Researcher: How does a small helical binder cover exposed aromatic rings while also accommodating the arginines and lysine beside them? That is the problem at this site on a sulfurtransferase from Gammaproteobacteria.

The target is: MNAVSPGADPAVDADGHLLDPQDWSREAAMQLAEREGLALDDRHWEILMAARDFYARFQRSPATRPLLKYLAQTLGPDKATSIYVMQLFGGGTQARTIARLAGLPKPPNCL

The starting minibinder is: SWEPFITFAEGLFNNGWIDEEADFVEFIAMLIQMLQDPHLSRRVRRRGTRLLNRIRERRARKRAQ

Structure prediction before any mutation:
Amino acid sequence: MNAVSPGADPAVDADGHLLDPQDWSREAAMQLAEREGLALDDRHWEILMAARDFYARFQRSPATRPLLKYLAQTLGPDKATSIYVMQLFGGGTQARTIARLAGLPKPPNCL
Amino acid sequence: SWEPFITFAEGLFNNGWIDEEADFVEFIAMLIQMLQDPHLSRRVRRRGTRLLNRIRERRARKRAQ
């Protein structure tokens, strides 16, 4: 039985979110990040993986503040500040950007 | 599983970590989305509704300060 291997651009909806979260891969995330002008490093990956863990546990994409509280518990308080996340993913729409890159549905409409 | 989320949010609230306007807005939004799940157990629904009300009450008190 062959593993599914994403070799093409990820299938996304009109807002840029993966149509199926199960199709997410690191390669898909890098392709999505490139569209946003973002080069992913280990710091980004830690947050993206924490957001995916949040979704797996809670069945919801996190808004920014719930994510920051979750990062404080899972990565530590120094990686859980709004400034730290803003420096990595940009301001204004960081919960949406994180959800897109993490292969998650659009978070609640209150950033 | 919804029970871990409610436990997470209750712990944050009880320890004072849901105490800024942005926290109120965003936790309320997440609780409303959770409470719209038709398969949510009655127990978790009651806990979610109670927490939602407690957050709104704290928000109102903070605004009066």

Modeller: Every structure and binding change here is computed, with none measured in the lab. The binder's first helix lies against target Phe54, Phe58 and Tyr70, and its second runs past target Arg65 and Pro66. Each step mutates the baseline, the best binder so far.

Researcher: Take E26I with F27A, in the second helix. Glu26 hydrogen-bonds to the backbone of target Thr64 and Arg65, while Phe27 rests on target Pro66 and Lys69.

Modeller: Computed binding is about the same, so the baseline stays. The binder sits differently, however, with Ile26 against target Leu111 and Ala27 grazing it, so this says little about what the original arrangement tolerates.

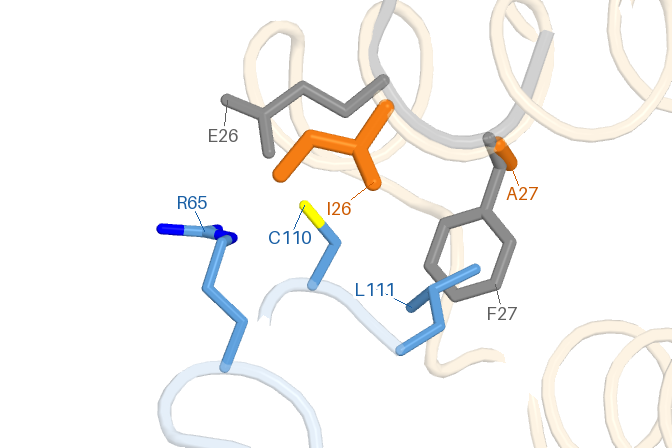
E26I and F27A near target Arg65, Cys110 and Leu111, with the old binder laid onto the new pose (old side chains gray, new orange, target blue). These views use one predicted model apiece and draw its polar contacts as dashes; the text goes by what most predictions agree on, which may be fewer bonds.

Researcher: What about F27I alone, replacing that ring over target Pro66 and Lys69?

Modeller: It is a far poorer predicted binder, with no reliable placement. A beta-branched side chain probably fits this surface less well than a flat ring.

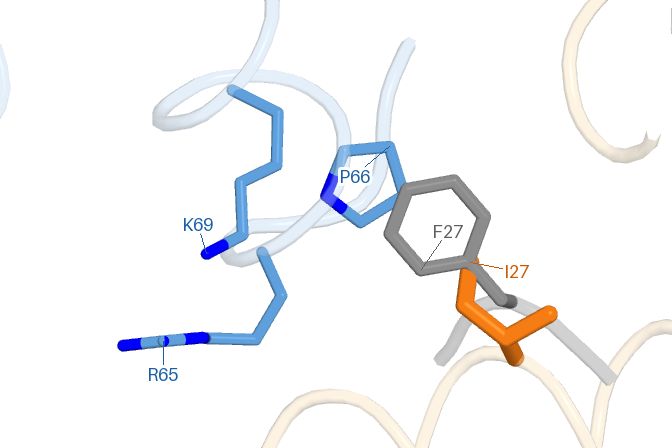
F27I beside target Arg65, Pro66 and Lys69.

Researcher: And A22D? Ala22, in the second helix, touches target Arg65.

Modeller: The predicted effect is neutral. Asp22 still touches that arginine but forms no salt bridge, which may be why the charge adds nothing.

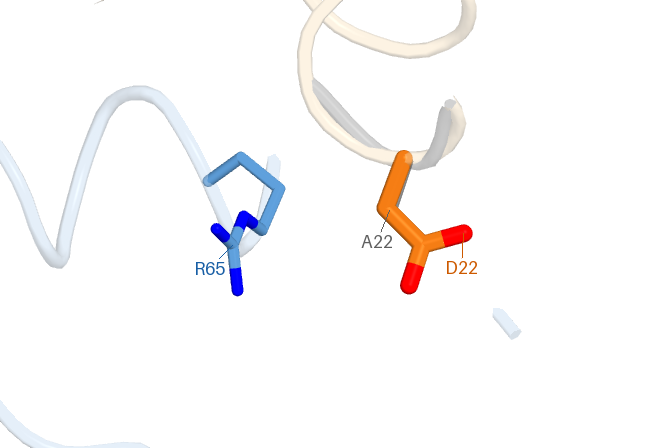
A22D next to target Arg65.

Researcher: Phe8, in the first helix, sits among target Phe54, Phe58, Tyr70 and Gln73. What does F8H do?

Modeller: The modelled interface deteriorates sharply, and the binder's position becomes uncertain. Histidine is likely too small and polar for this aromatic cluster.

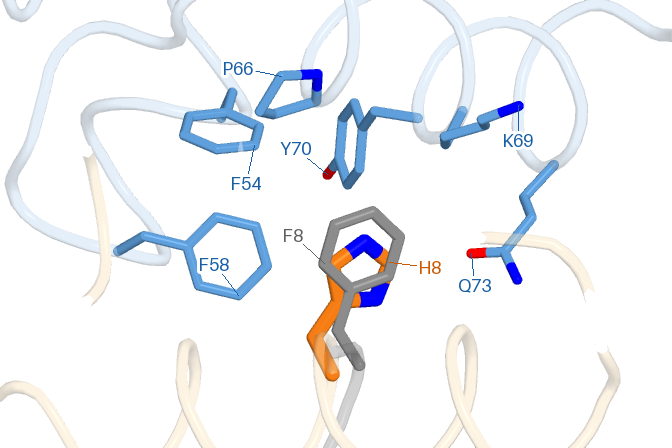
F8H among target Phe54, Phe58 and Tyr70.

Researcher: And F8R, in the same cluster?

Modeller: Computed binding goes far down, again without a dependable pose. Arginine would presumably bury a charge among the rings, close to the target's positive Lys69.

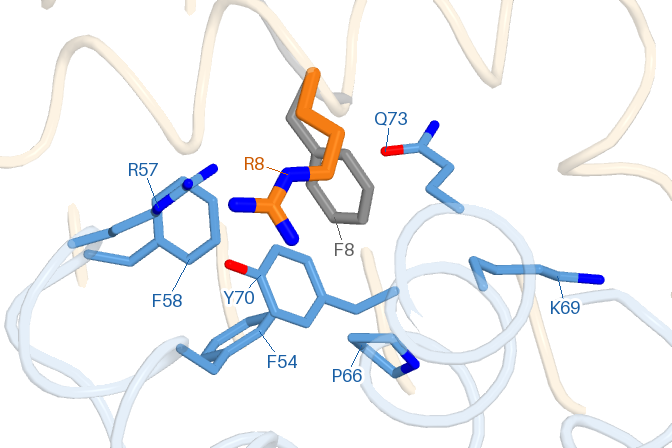
F8R laid onto the earlier pose, near target Phe54, Phe58, Lys69 and Tyr70.

Researcher: F27D puts an acid where the ring meets target Pro66 and Lys69. What follows?

Modeller: The modelled interaction gets much weaker, and no clear docking emerges. Any attraction to the lysine apparently cannot replace the lost nonpolar packing.

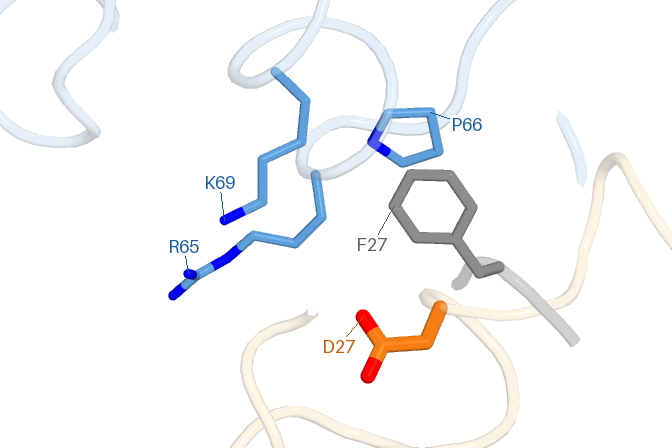
F27D laid onto the earlier pose, by target Arg65, Pro66 and Lys69.

Researcher: How about F5T? Phe5, in the first helix, leans on target Phe54 and Phe58.

Modeller: Predicted binding hardly moves. Thr5 only brushes target Phe58, while binder Glu26 and Met30 lose some packing and Phe27 gains some. This ring seems less important than the binder's Phe8.

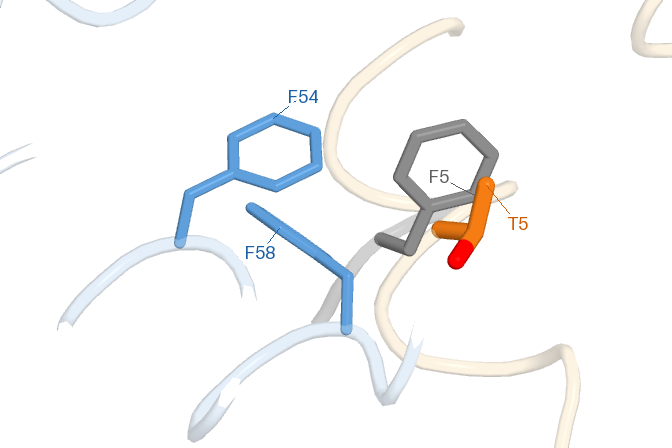
F5T beside target Phe54 and Phe58.

Researcher: What of A22Y, at the alanine touching target Arg65?

Modeller: The predicted effect is negative. With no trustworthy pose, I can only infer that tyrosine crowds that arginine, which pairs with binder Glu20 and Asp23.

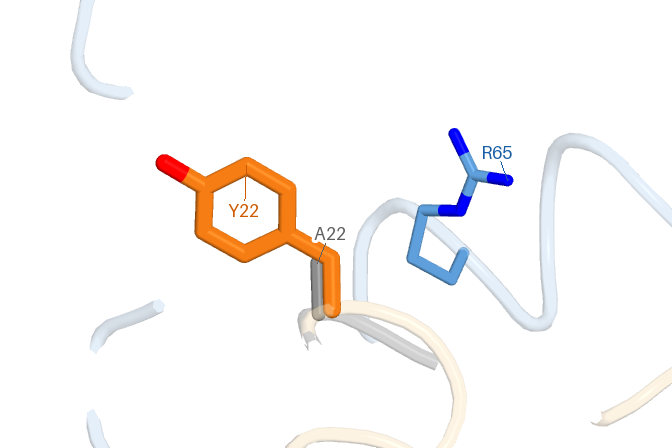
A22Y next to target Arg65.

Researcher: S1D changes the binder's N-terminal residue, which skims target Arg57, Phe58 and Gln59.

Modeller: Computed binding stays level, so the starting design remains the baseline. Asp1 only just reaches target Arg57 and Gln59, and is perhaps too mobile to hold a salt bridge.

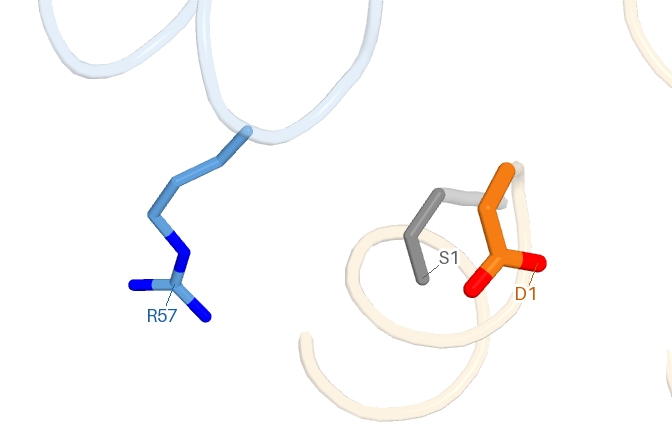
S1D near target Arg57.

Researcher: E26D shortens the acid that bonds to the backbone of target Thr64 and Arg65 and touches target Ala63 and Cys110. How does it fare?

Modeller: The modelled interface improves greatly, and this becomes the baseline. Asp26 keeps those hydrogen bonds and now meets target Pro66 while leaving Cys110, and binder Phe27 gains contact with target Arg65. The bonded residues begin a target helix, where free backbone NH groups welcome a carboxylate. The shorter acid may cap it more snugly in this design.

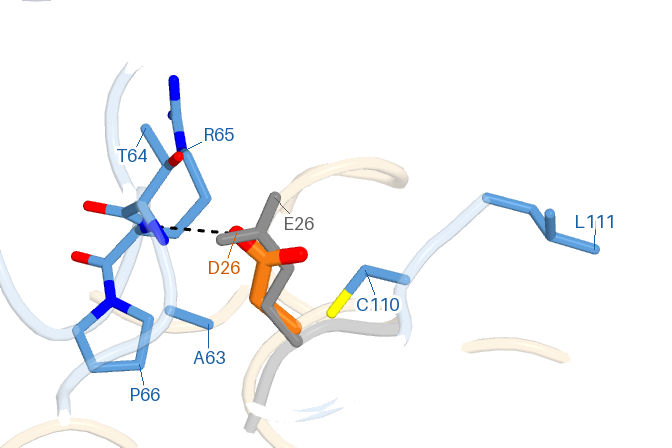
E26D by target Ala63, Thr64, Arg65, Pro66 and Cys110.

Researcher: In this baseline, Phe8 contacts target Phe58, Lys69 and Tyr70. What happens with F8W?

Modeller: It is a better predicted binder and is carried forward. Trp8 keeps those neighbours, adds target Phe54 and Pro66, and hydrogen-bonds to target Gln73, though binder Phe27 loses its contact with target Arg65. The larger, mostly nonpolar ring plausibly fills the cluster better.

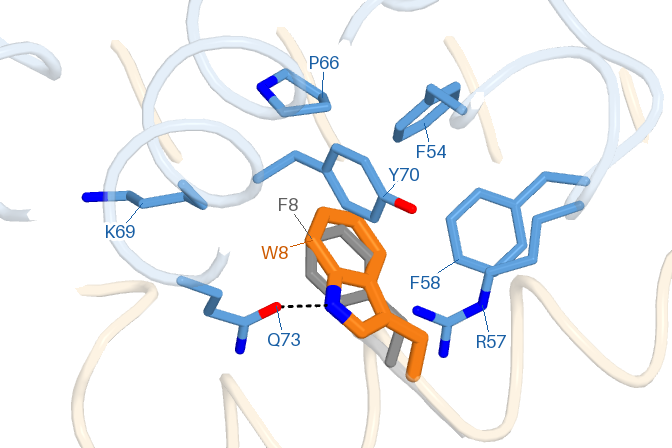
F8W among target Phe54, Phe58, Tyr70 and Gln73.

Researcher: And D26R, at the acid bonded to the backbone of target Thr64 and Arg65?

Modeller: Computed binding goes down steeply. The binder adopts another pose, where Arg26 pairs with target Glu36 but lies near the like charge of target Arg100. A cation probably cannot settle at the positive end of the target helix.

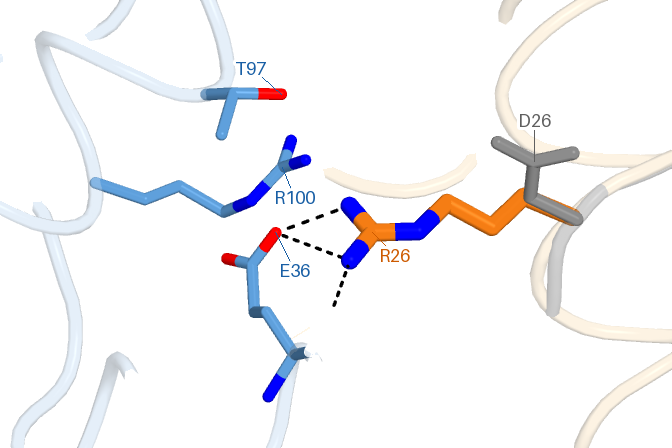
D26R near target Glu36, Thr97 and Arg100, with the old binder laid onto the new pose.

Researcher: W2A and W17D come together. Trp2, in the first helix, lies against target Arg60, and Trp17, in the loop, bonds through its backbone to target Lys69.

Modeller: The modelled interaction gets stronger, and both mutations join the baseline. Ala2 scarcely reaches target Arg60, which gains contact with binder Met34 and loses a salt bridge to binder Asp37. Asp17 keeps the backbone bond. Its charge may suit this basic region, but neither mutation can be credited alone.

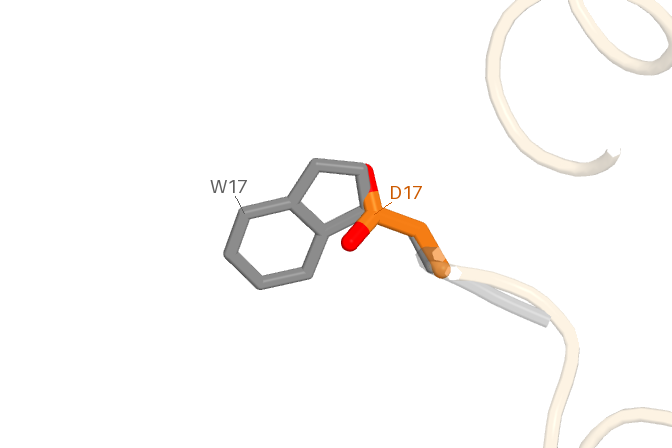
W17D, with no target residue close enough to be drawn.

Researcher: What about P4W, where the first helix touches target Phe58?

Modeller: There is little predicted effect, and proline stays. Trp4 meets the same ring, and binder Ser1 gains a backbone hydrogen bond to target Arg57. The contacts do not explain why that brings no benefit.

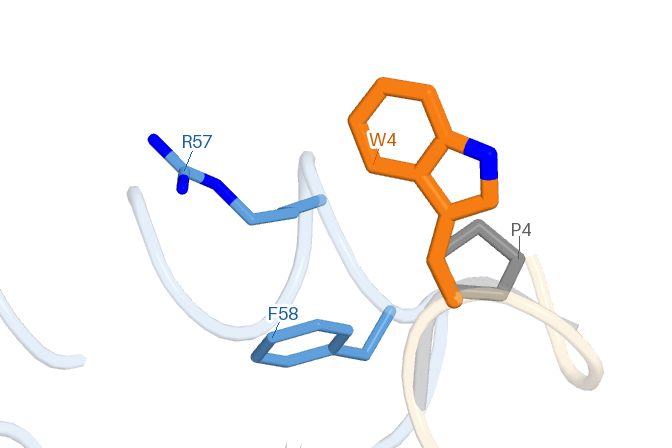
P4W beside target Arg57 and Phe58.

Researcher: W8M replaces the tryptophan that spans the target's aromatic cluster and bonds to its Gln73.

Modeller: Computed binding is roughly unchanged, and the baseline keeps Trp8. Met8 contacts only target Phe54 and Phe58, suggesting that nonpolar bulk matters more here than a ring or the hydrogen bond.

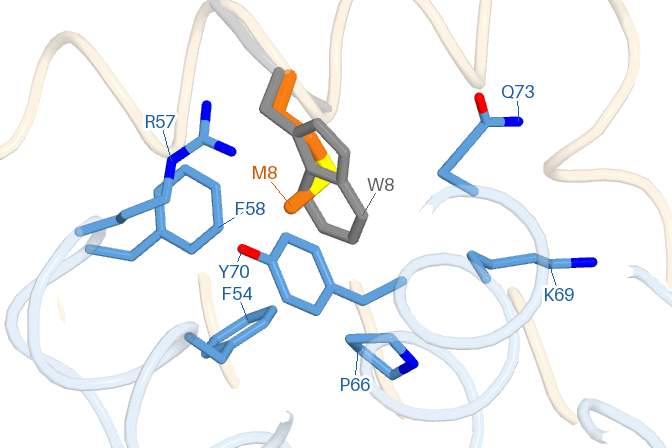
W8M among target Phe54, Phe58, Tyr70 and Gln73.

Researcher: And L12M with D26E? Leu12, in the first helix, rests on target Lys69, and Asp26 caps the target helix at Thr64 and Arg65.

Modeller: The modelled interface holds steady, and neither is kept. Met12 touches the same lysine, and Glu26 retains the backbone bonds. Given the earlier gain from aspartate, Met12 or the intervening mutations may compensate, but the contacts do not settle it.

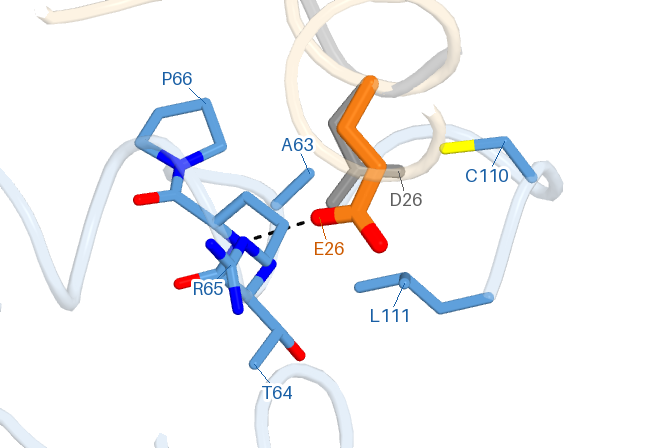
D26E by target Thr64, Arg65, Pro66 and Cys110.

Researcher: D26S with F27Y changes that cap and the ring over target Pro66 and Lys69. What results?

Modeller: It is a comparable predicted binder, so the baseline stands. Ser26 bonds to the backbone of target Arg65, and Tyr27 covers target Arg65 and Pro66, while binder Asp17 and Asp23 lose their links to target Lys69. A hydrogen-bond acceptor beside a ring may preserve the essentials.

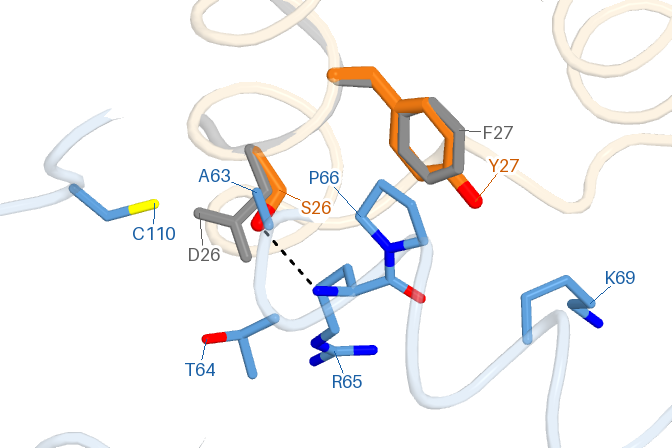
D26S and F27Y near target Thr64, Arg65, Pro66 and Lys69.

Researcher: Met30, in the second helix, nestles among target Phe54, Arg60, Pro62, Ala63, Pro66 and Pro108. What does M30K do?

Modeller: The predicted effect is strongly negative, with no convincing placement. Lysine would likely bury a charge in a largely nonpolar hollow next to an arginine.

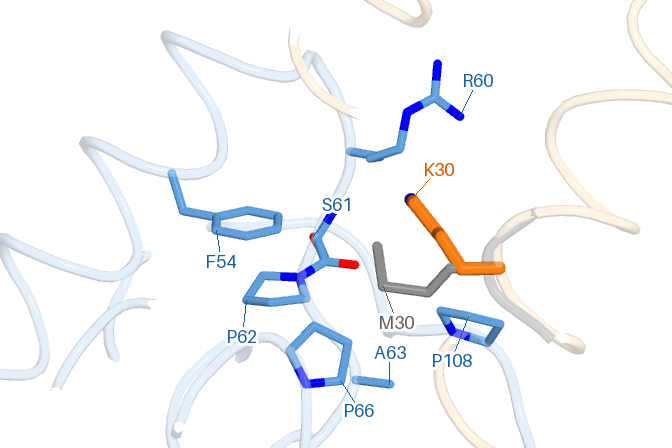
M30K laid onto the earlier pose, among target Phe54, Arg60, Pro62, Pro66 and Pro108.

Researcher: And L12N, at the leucine against target Lys69?

Modeller: The modelled interaction is about as strong, and leucine stays. Asn12 hydrogen-bonds to target Gln73 instead, perhaps an even trade for the lost packing.

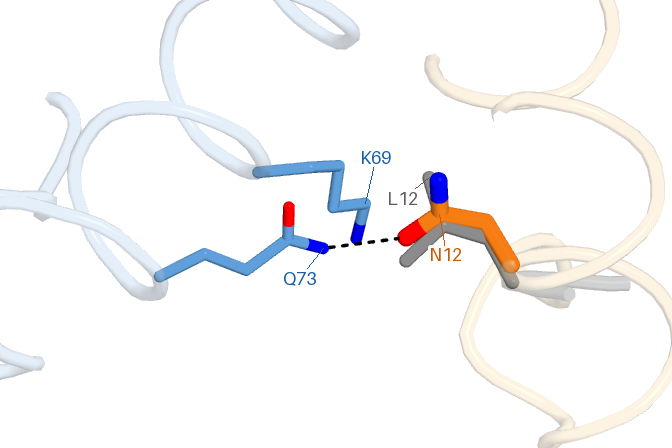
L12N near target Lys69 and Gln73.

Researcher: Which design ranks best overall?

Modeller: The one carrying W2A, F8W, W17D and E26D, a far better predicted binder than the start, with a confidently modelled interface.

Its sequence is: SAEPFITWAEGLFNNGDIDEEADFVDFIAMLIQMLQDPHLSRRVRRRGTRLLNRIRERRARKRAQ

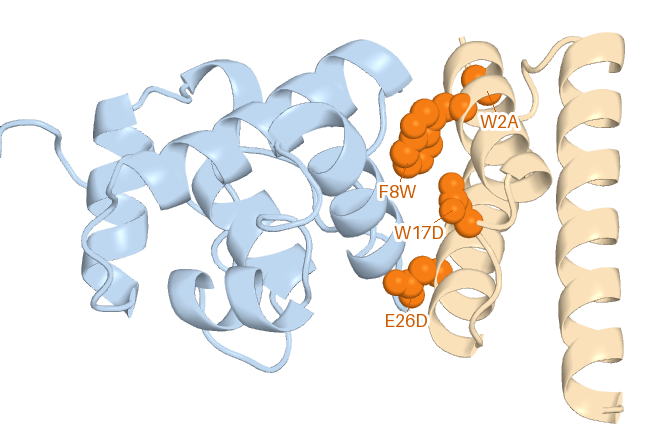
The final complex, with the target pale blue, the binder pale orange and side chains that differ from the start as orange spheres.

Researcher: So what does this target want from a binder?

Modeller: The predictions favor a large nonpolar side chain at binder position 8, tryptophan or methionine, against the target's aromatic cluster. They also favor an aromatic ring at 27 over target Pro66, and methionine at 30 in the proline-lined hollow, although lysine is the only comparison there. Position 26 suits a hydrogen-bond acceptor for the backbone of target Thr64 and Arg65. Aspartate has the best support, though glutamate and serine keep pace in double mutants. Around this core, binder Glu20 and Asp23 pair with target Arg65, and Asp23 also with target Lys69.

Binder positions 1, 4, 5 and 12 appear more forgiving. The predictions argue against positive charge at 8, 26 or 30, histidine at 8, isoleucine or aspartate at 27, and a bulky ring at 22.